Interviewer: The target is a PadR family transcriptional regulator, and its site mixes small residues and aromatic rings on helices with an arginine-rich loop. How does a binder cover the nonpolar surface while accommodating those charges? We start from a 63-residue minibinder.

The target sequence: MAPRSQHDPASVLPLSHVAYHMLLALATENRHGYGIIKHVAERTGGQVELEAGTLYAAIKGMKDEGWIEDAPTEKGADARRRTYAIADFGREVLLAESRRLEAMVALARDAQLLPGPSLRRWT

The starting binder: SMSFDDLLKIVMALIEKYSPDNEQVAKFVEELVKASGGEFSEEDVEDAFSFAYDYLDDKKANQ

Predicted structure:
């Protein structure tokens, strides 16, 4: 059963950069611990390189909060290897944080700090 | 105190040197828990072995 904090994904925001990248990596497929590190590094062009200790501490916290869970053992997988999966609540948290970040980027565009769609089409 | 990254280095060295079977891994887990002075639980050390096997398997797949 999930912890009590799972009732409202907004209550756990903002996420750390580590938590956000981990949830995103697991949203695309179940992964082994090192697989998360590798995927995050690849996706970010090496700008985010998670240390195993940082990742492990985050995994424990995210499991305790019900954002991720141990995945079922894959066919032929070594029982000593652990695969992680994003839980339903973790997907809700990831979506809520993504929307929060999108709103912040929209403010930066309104301030003309970022390139964005022209608002001067016919108007 | 020992970090998880320090533990992982030790575990990888043990795997590479001894190619341990499951019984030998269980003994290493017990010894490392004791050596940590309780800083790491049995689950922590088991997860370090899991990380190490993931890493070593990834290296073999990329050969």
């Amino acid at each position: 059963m999930a912890p009590r904090s799972q009732h409202d994904p907004a209550s756990v925001l903002p996420l750390s950069h580590v938590a956000y990248h981990m949830l995103l990596a697991l949203a695309t497929e179940n992964r082994h611990g090192y697989g998360i590190i590798k995927h995050v590094a690849e996706r970010t062009g090496g700008q985010v390189e998670l240390e195993a200790g940082t990742l492990y501490a985050a995994i424990k916290g995210m499991k305790d909060e019900g954002w991720i869970e141990d995945a079922p053992t894959e066919k032929g997988a070594d029982a000593r290897r652990r695969t992680y999966a994003i839980a339903d609540f973790g997907r809700e948290v990831l979506l809520a944080e993504s929307r929060r970040l999108e709103a912040m980027v929209a403010l930066a565009r309104d301030a003309q700090l970022l390139p964005g769609p022209s608002l001067r089409r016919w108007t | 105190s020992m970090s998880f990254d320090d533990l992982l280095k030790i575990v990888m060295a043990l795997i590479e040197k001894y190619s341990p079977d499951n019984e030998q891994v269980a003994k290493f887990v017990e010894e490392l828990v004791k050596a940590s002075g309780g800083e790491f639980s049995e689950e922590d050390v088991e997860d370090a072995f899991s990380f190490a096997y993931d890493y070593l398997d990834d290296k073999k797949a990329n050969q």

Designer: All structures and binding effects here come from computation, not experiment. Each step edits the template, the best binder so far, and only an improvement replaces it. Edits come in groups, so their individual effects are usually uncertain.

Interviewer: Take S50D, Y53H and D54G, in the binder's third helix. All three old residues contact target Arg81; Ser50 also hydrogen-bonds to the target's Arg82 backbone, and Asp54 touches its His32.

Designer: This is predicted to bind far better and becomes the template. The binder shifts: His53 meets target Arg80, Asp50 and Gly54 only graze the loop, and Phe4 trades target Ala52 and Gly53 for Ala57 and Lys60. Removing the side chain at 54 may let the helix settle better, though no edit is isolated.

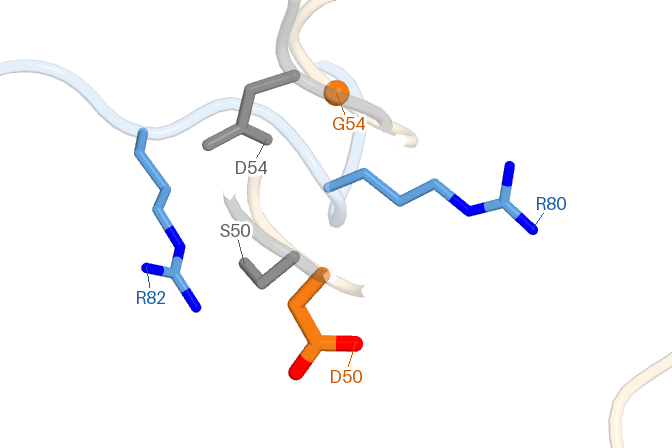
D54G and S50D near target Arg80 and Arg82, with old side chains gray, new ones orange and target residues blue. In every panel, a dashed line is a polar contact in that particular model; the text goes by what most predictions agree on, which may be fewer bonds.

Interviewer: What about F4Y, H53F and N62A? Phe4 lies against target Tyr56, Ala57 and Lys60, His53 against target Arg80, and Asn62 against target Tyr34.

Designer: They are predicted to weaken binding greatly. In a shifted pose, Tyr4 sits on target Ala52 and Gly53, which binder Leu8 leaves. Phe53 moves to target Arg81, and Ala62 has no lasting partner. The displaced first helix may account for the loss.

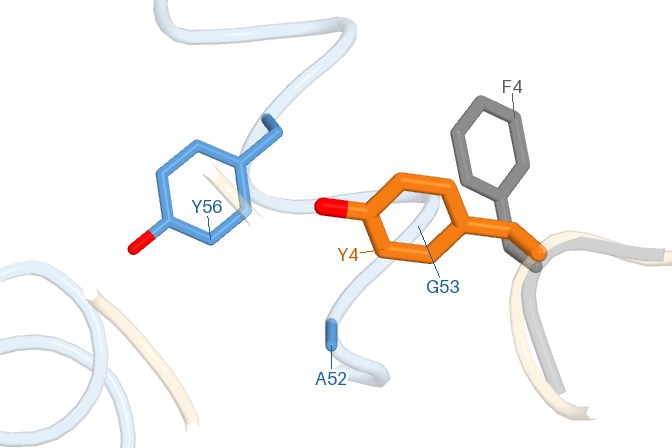
F4Y beside target Ala52, Gly53 and Tyr56.

Interviewer: And F4Y with D5S and L8Q? Alongside Phe4, Asp5 touches target Gly53, while Leu8 covers target Ala52, Gly53 and Tyr56.

Designer: That combination is computed to be very unfavorable. Tyr4 again moves to target Ala52 and Gly53, Ser5 disengages, and Gln8 hardly reaches the surface. A polar glutamine probably replaces leucine's nonpolar packing poorly.

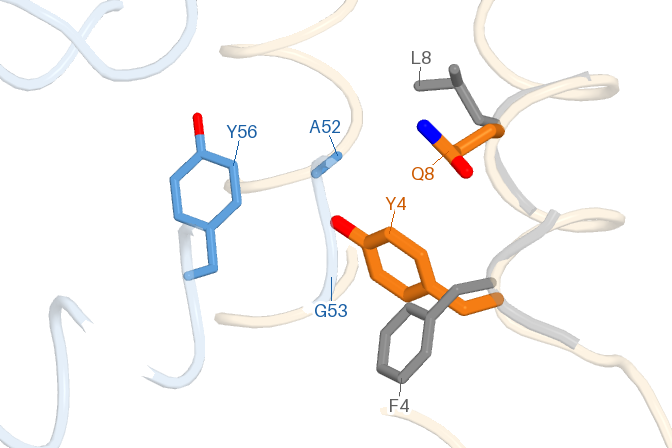
F4Y and L8Q with target Ala52, Gly53 and Tyr56.

Interviewer: Next come F4Q, M12W and D50E. Phe4 rests on the target's Tyr56 helix, Met12 touches its Ala52, and Asp50 skims its Arg80 and Arg82.

Designer: The variant is predicted to bind much worse. Yet Gln4 and Trp12 keep the same partners, and Glu50 still brushes target Arg82, so the contacts don't explain it.

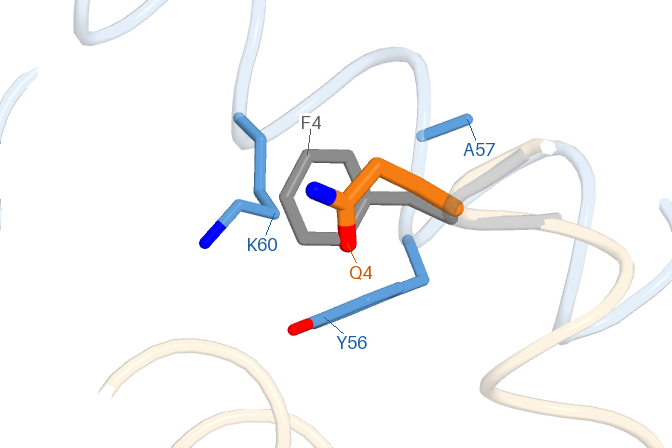
F4Q against target Tyr56, Ala57 and Lys60.

Interviewer: How do D5N, D47A and N62S fare? Asp47 hydrogen-bonds to target Tyr56 and forms salt bridges with target Lys60 and Arg82. Asp5 and Asn62 touch target Gly53 and Tyr34, respectively.

Designer: They are predicted to destabilize the complex severely, and the binder cannot be placed reliably. Alanine can make none of that carboxylate's polar interactions, which makes D47A a plausible cause.

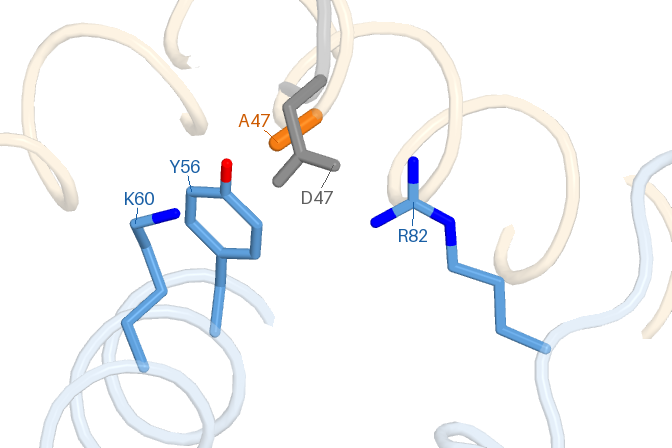
D47A, overlaid on the template's pose, with target Tyr56, Lys60 and Arg82.

Interviewer: Consider D47E, D50W and G54E. Asp47 holds that polar network, while Asp50 and Gly54 lie at the edge of the target's loop.

Designer: These are computed to be strongly unfavorable. The binder docks differently, with Glu47 hydrogen-bonding to target Tyr84, Trp50 lying along the loop's arginines, and Glu54 pairing with target Arg81. The larger side chains may not fit the earlier arrangement.

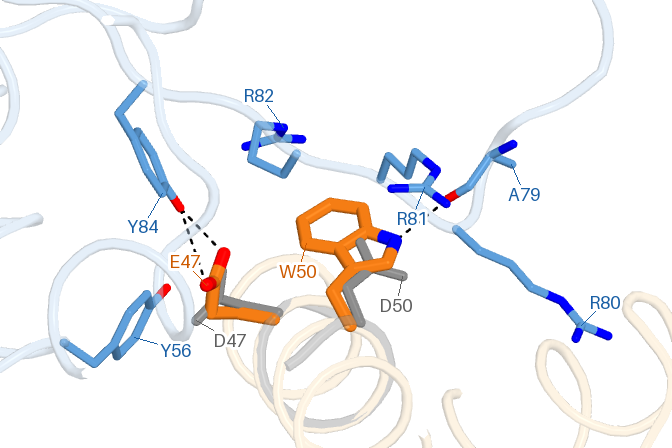
D47E and D50W among target Tyr56, Arg80, Arg81, Arg82 and Tyr84.

Interviewer: What happens with F4Y, D57Y and N62A? Asp57 forms a salt bridge with target Arg80 but sits near target Asp78. Phe4 contacts target Tyr56, Ala57 and Lys60, and Asn62 target Tyr34.

Designer: This step is predicted to strengthen binding, and all three edits enter the template. Tyr4 and Ala62 keep those partners, while Tyr57 lies against target Asp78 and Arg80, and binder His53 leaves that arginine. Tyrosine at 57 plausibly replaces charge repulsion with packing. F4Y and N62A fare badly alongside H53F, so the accompanying edit matters.

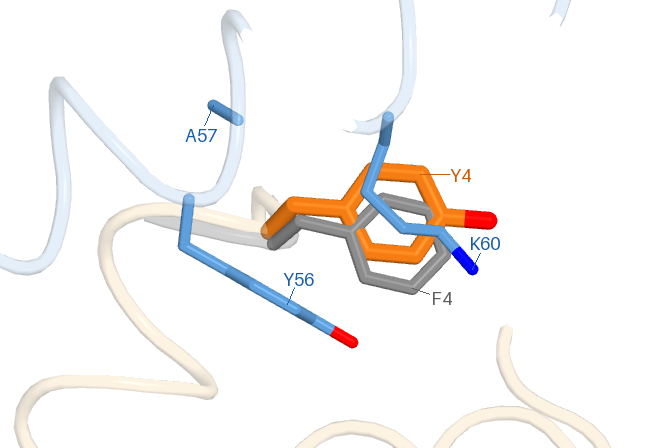
F4Y against target Tyr56, Ala57 and Lys60.

Interviewer: From that template, what of Y4K, D44N and A48R? Tyr4 and Ala48 both touch target Tyr56, Ala48 adding a backbone hydrogen bond, and Asp44 grazes target Tyr56 and Lys60.

Designer: The result is predicted to bind far worse, with no dependable pose. Added positive charge near target Lys60 could be repulsive, and arginine may crowd the space that alanine occupies.

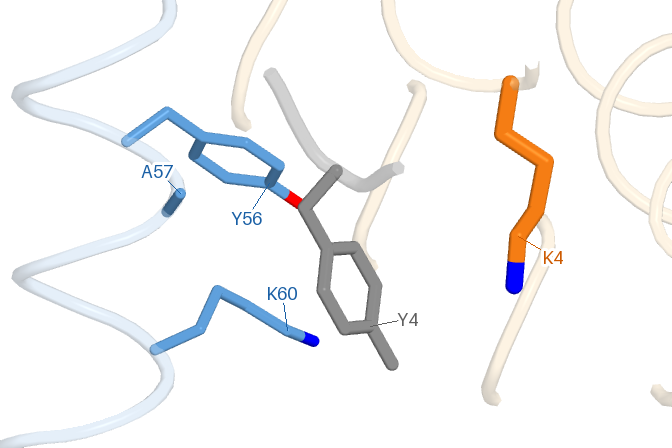
Y4K, overlaid on the template's pose, with target Tyr56, Ala57 and Lys60.

Interviewer: Then D50S, G54F and K59W? Asp50 and Gly54 only skim the target's loop, and Lys59 touches its Tyr34.

Designer: Together they are predicted to weaken binding sharply. Phe54 reaches target Gly33, Ala52 and Leu55, and Trp59 spreads over target Tyr34, Ile37, Glu51 and Ala52. But the binder shifts, and Tyr4 loses target Ala57 and Lys60. New bulk here seems to cost packing elsewhere.

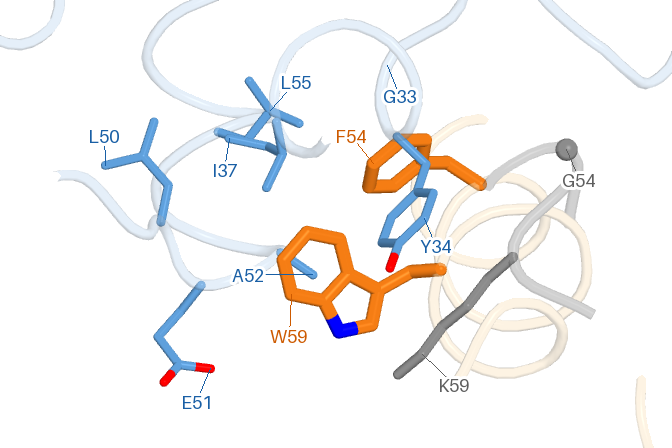
K59W and G54F near target Gly33, Tyr34, Ile37, Ala52 and Leu55.

Interviewer: How about Y4M, A48M and K59Y? Tyr4 and Ala48 sit against target Tyr56, and Lys59 against target Tyr34.

Designer: That set is computed to be unfavorable. Met4 no longer reaches target Lys60, and Met48 touches target Tyr56 without the backbone hydrogen bond; Tyr59 keeps its partner. Target Lys60 also switches its salt bridge from binder Asp47 to Asp44, suggesting a disturbed fit in this region.

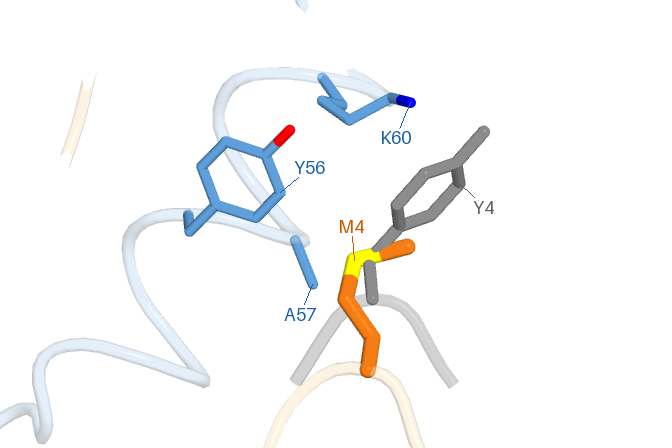
Y4M beside target Tyr56, Ala57 and Lys60.

Interviewer: Now D47N, F51V and Y57D. Phe51 nestles among target Leu55, Tyr56, Ile59, Arg82 and Tyr84. Asp47 bridges target Lys60 and Arg82, and Tyr57 covers target Asp78 and Arg80.

Designer: These are predicted to destabilize the complex greatly. In a different pose, Val51 touches target Ala52, Asn47 makes only glancing contacts, and Asp57 has no stable partner. Losing two rings and the charge at 47 probably removes several anchors at once.

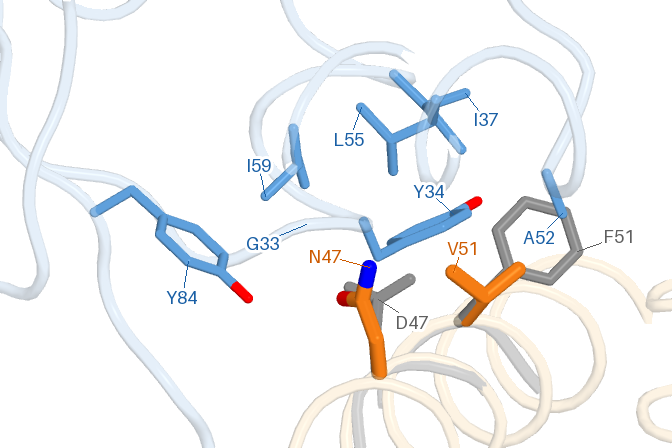
F51V and D47N with target Ala52, Leu55, Ile59 and Tyr84.

Interviewer: What follows from Y4M, D50S and A62K? Tyr4 lies on the target's Tyr56 helix, Asp50 brushes its loop, and Ala62 meets its Tyr34.

Designer: This binder is predicted to bind much worse. Met4 and Ser50 retain the same neighbors, while Lys62 only grazes target Tyr34 and Lys38. Repulsion between the lysines is possible, but the contacts hardly explain so large a loss.

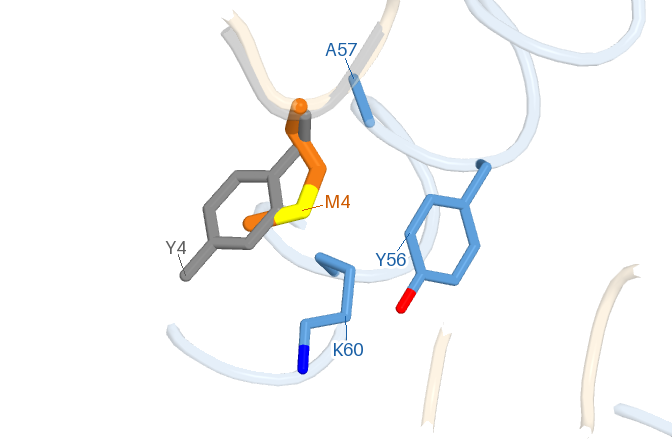
Y4M with target Tyr56, Ala57 and Lys60.

Interviewer: And D47Q, D50Y and F51W? All three old residues meet target Arg82: Asp47 by a salt bridge, Asp50 faintly, and Phe51 through packing.

Designer: The edits are computed to be highly unfavorable. Gln47 hydrogen-bonds to target Arg82, Tyr50 to the target's Ala79 backbone, and Trp51 to its Tyr84. Those bonds apparently cannot repay the lost salt bridges and packing, as binder Tyr55 leaves target Leu55 and binder Tyr57 leaves target Arg80.

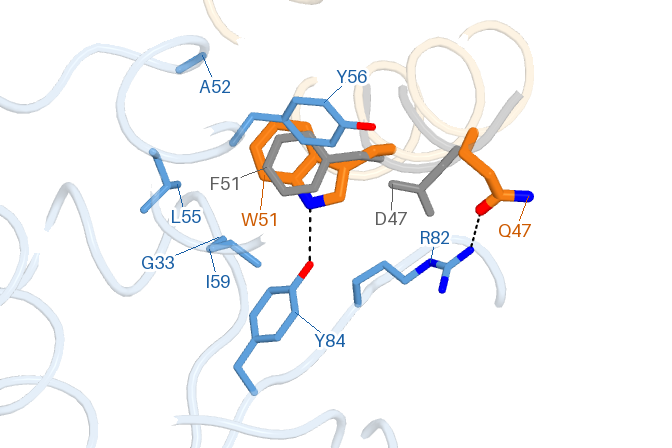
F51W and D47Q among target Leu55, Tyr56, Arg82 and Tyr84.

Interviewer: Take L8Q, K9M and Y57F. Leu8 covers target Ala52, Gly53 and Tyr56, Lys9 just reaches target Glu51, and Tyr57 rests on the target's loop.

Designer: They are predicted to weaken binding drastically, leaving the pose uncertain. L8Q appears in a second large loss, which suggests, without isolating it, that position 8 needs a nonpolar side chain.

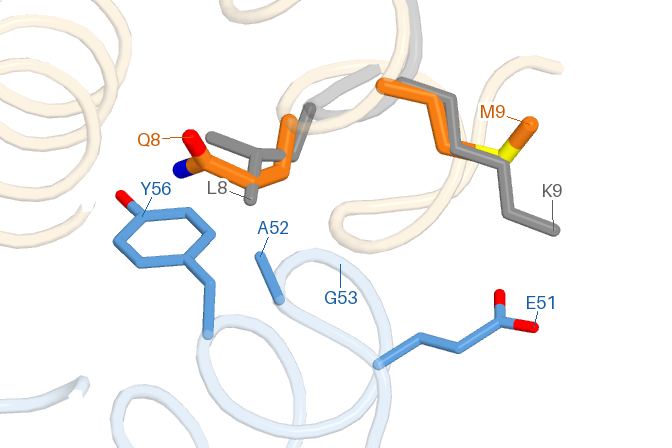
L8Q and K9M near target Glu51, Ala52, Gly53 and Tyr56.

Interviewer: What about L8S, D44K and F51M? Leu8 and Phe51 both press against target Tyr56, while Asp44 lightly contacts target Tyr56 and Lys60.

Designer: That variant is predicted to bind far worse, and no trustworthy placement emerges. It presumably gives up nonpolar packing on two helices while bringing a positive charge toward target Lys60.

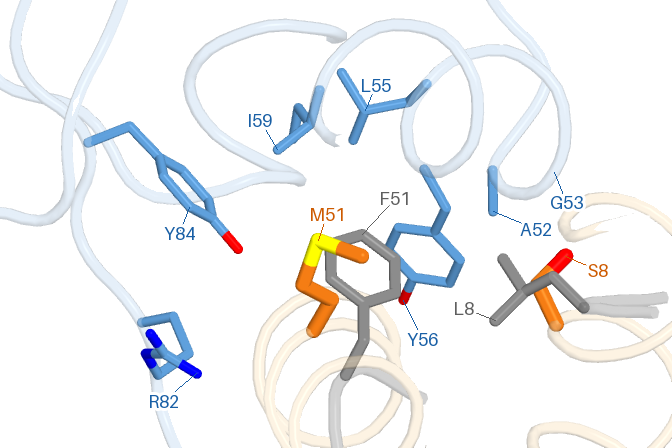
F51M and L8S with target Ala52, Leu55, Tyr56 and Ile59.

Interviewer: Next are K9H, A48G and F51K. Lys9 skims target Glu51, Ala48 adjoins target Tyr56, and Phe51 fills the pocket by target Leu55, Ile59 and Arg82.

Designer: The group is computed to be very unfavorable, with no reliable structure to inspect. Lysine would put charge in a largely nonpolar pocket beside an arginine, and glycine may loosen the helix.

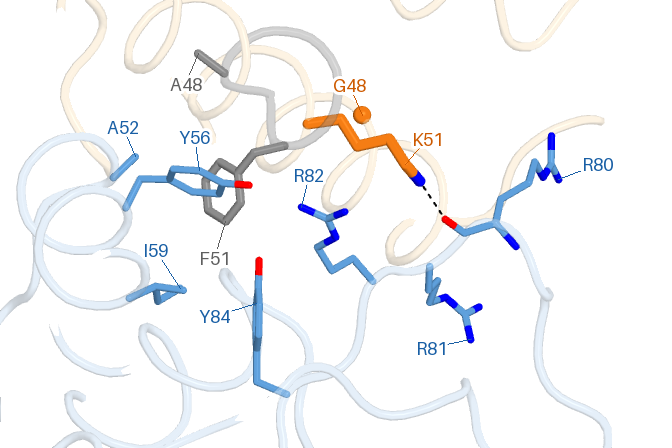
F51K and A48G near target Tyr56, Ile59, Arg82 and Tyr84.

Interviewer: How do D47G, F51Y and G54L do? Asp47 pairs with target Lys60 and Arg82, Phe51 occupies that pocket, and Gly54 brushes target Arg80 and Arg81.

Designer: They are predicted to destabilize the complex severely, and the pose is unresolved. Lost salt bridges or bulk at 54 could each be responsible, so the extra hydroxyl at 51 cannot be judged alone.

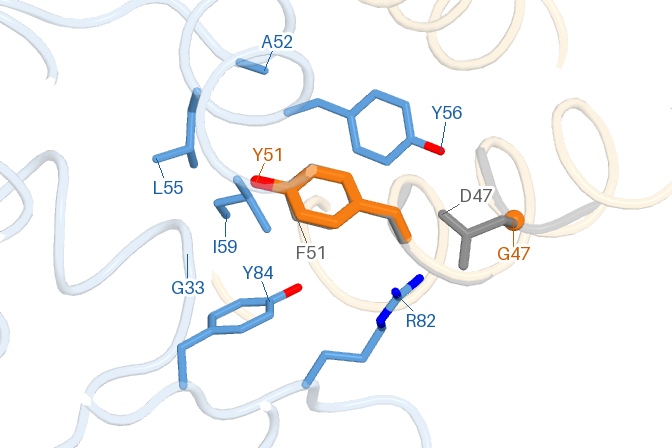
F51Y and D47G, overlaid on the template's pose, with target Leu55, Tyr56 and Arg82.

Interviewer: Consider Y4L, Y55S and Y57I. Binder Tyr55 spans target Gly33, Tyr34, Ile37, Ala52 and Leu55. Tyr4 lies on the target's Tyr56 helix, and Tyr57 on its loop.

Designer: This is predicted to bind much worse. Leu4 and Ile57 preserve their partners, but Ser55 scarcely reaches target Ala52. Uncovering that broad patch is the likeliest cause, even though binder Asp58 gains contact with target Tyr34.

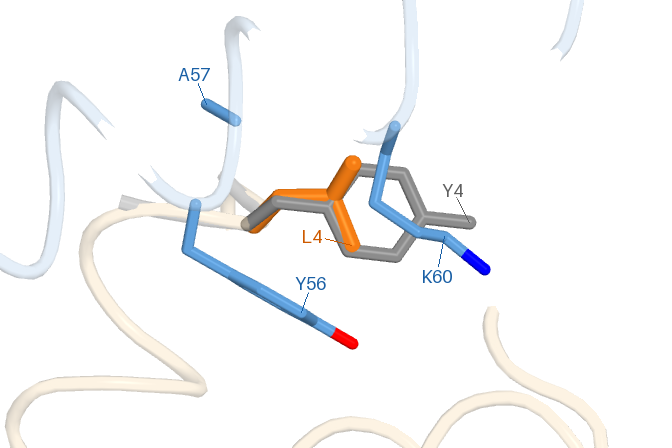
Y4L against target Tyr56, Ala57 and Lys60.

Interviewer: And Y57L, K59Y and Q63I? Tyr57 touches target Asp78 and Arg80, Lys59 touches target Tyr34, and Gln63 has no regular partner.

Designer: These edits are predicted to weaken binding. Leu57 and Tyr59 keep the same neighbors and Ile63 stays free, so the contacts offer no clear reason.

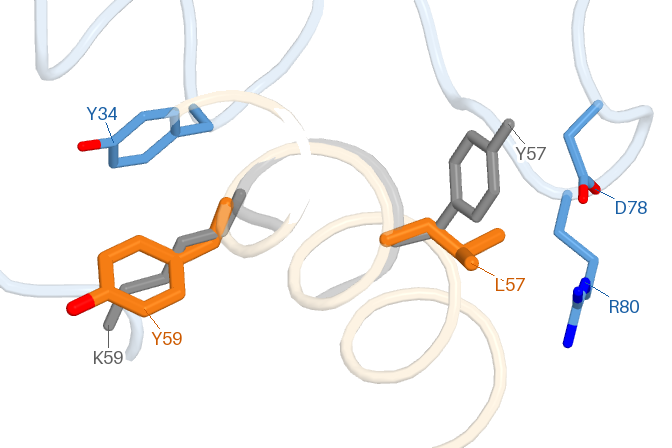
Y57L and K59Y with target Tyr34, Asp78 and Arg80.

Interviewer: Which design is best overall?

Designer: The template carrying F4Y, S50D, Y53H, D54G, D57Y and N62A. It is predicted to bind far better than the start, with a confidently modelled interface.

Its sequence: SMSYDDLLKIVMALIEKYSPDNEQVAKFVEELVKASGGEFSEEDVEDAFDFAHGYLYDKKAAQ

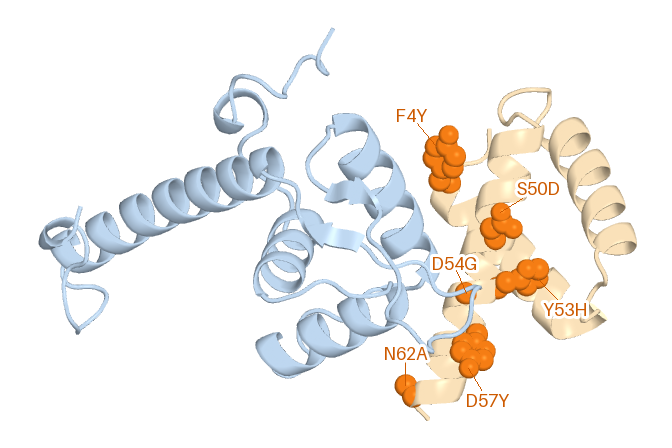
The whole final complex, with the target pale blue, the binder pale orange and side chains that differ from the start as orange spheres.

Interviewer: So what does this target want from a binder?

Designer: The predictions favor a nonpolar center with well-placed acids beside it. Binder Phe51 fills the pocket by target Leu55 and Ile59, and binder Tyr55 covers the patch around target Tyr34. From the first helix, an aromatic ring at 4 and leucine at 8 cover the target's Tyr56 helix. Binder Asp47 pairs with target Lys60 and Arg82, and binder Asp58 with target Arg81.

They also favor small residues at binder positions 48, 54 and 62, and tyrosine over aspartate at 57, near target Asp78. With the caution that these lessons come from grouped edits, they argue against polar replacements at 8, removing the charge at 47, shrinking or charging 51, stripping the ring from 55, and adding bulk that makes new contacts by displacing the binder.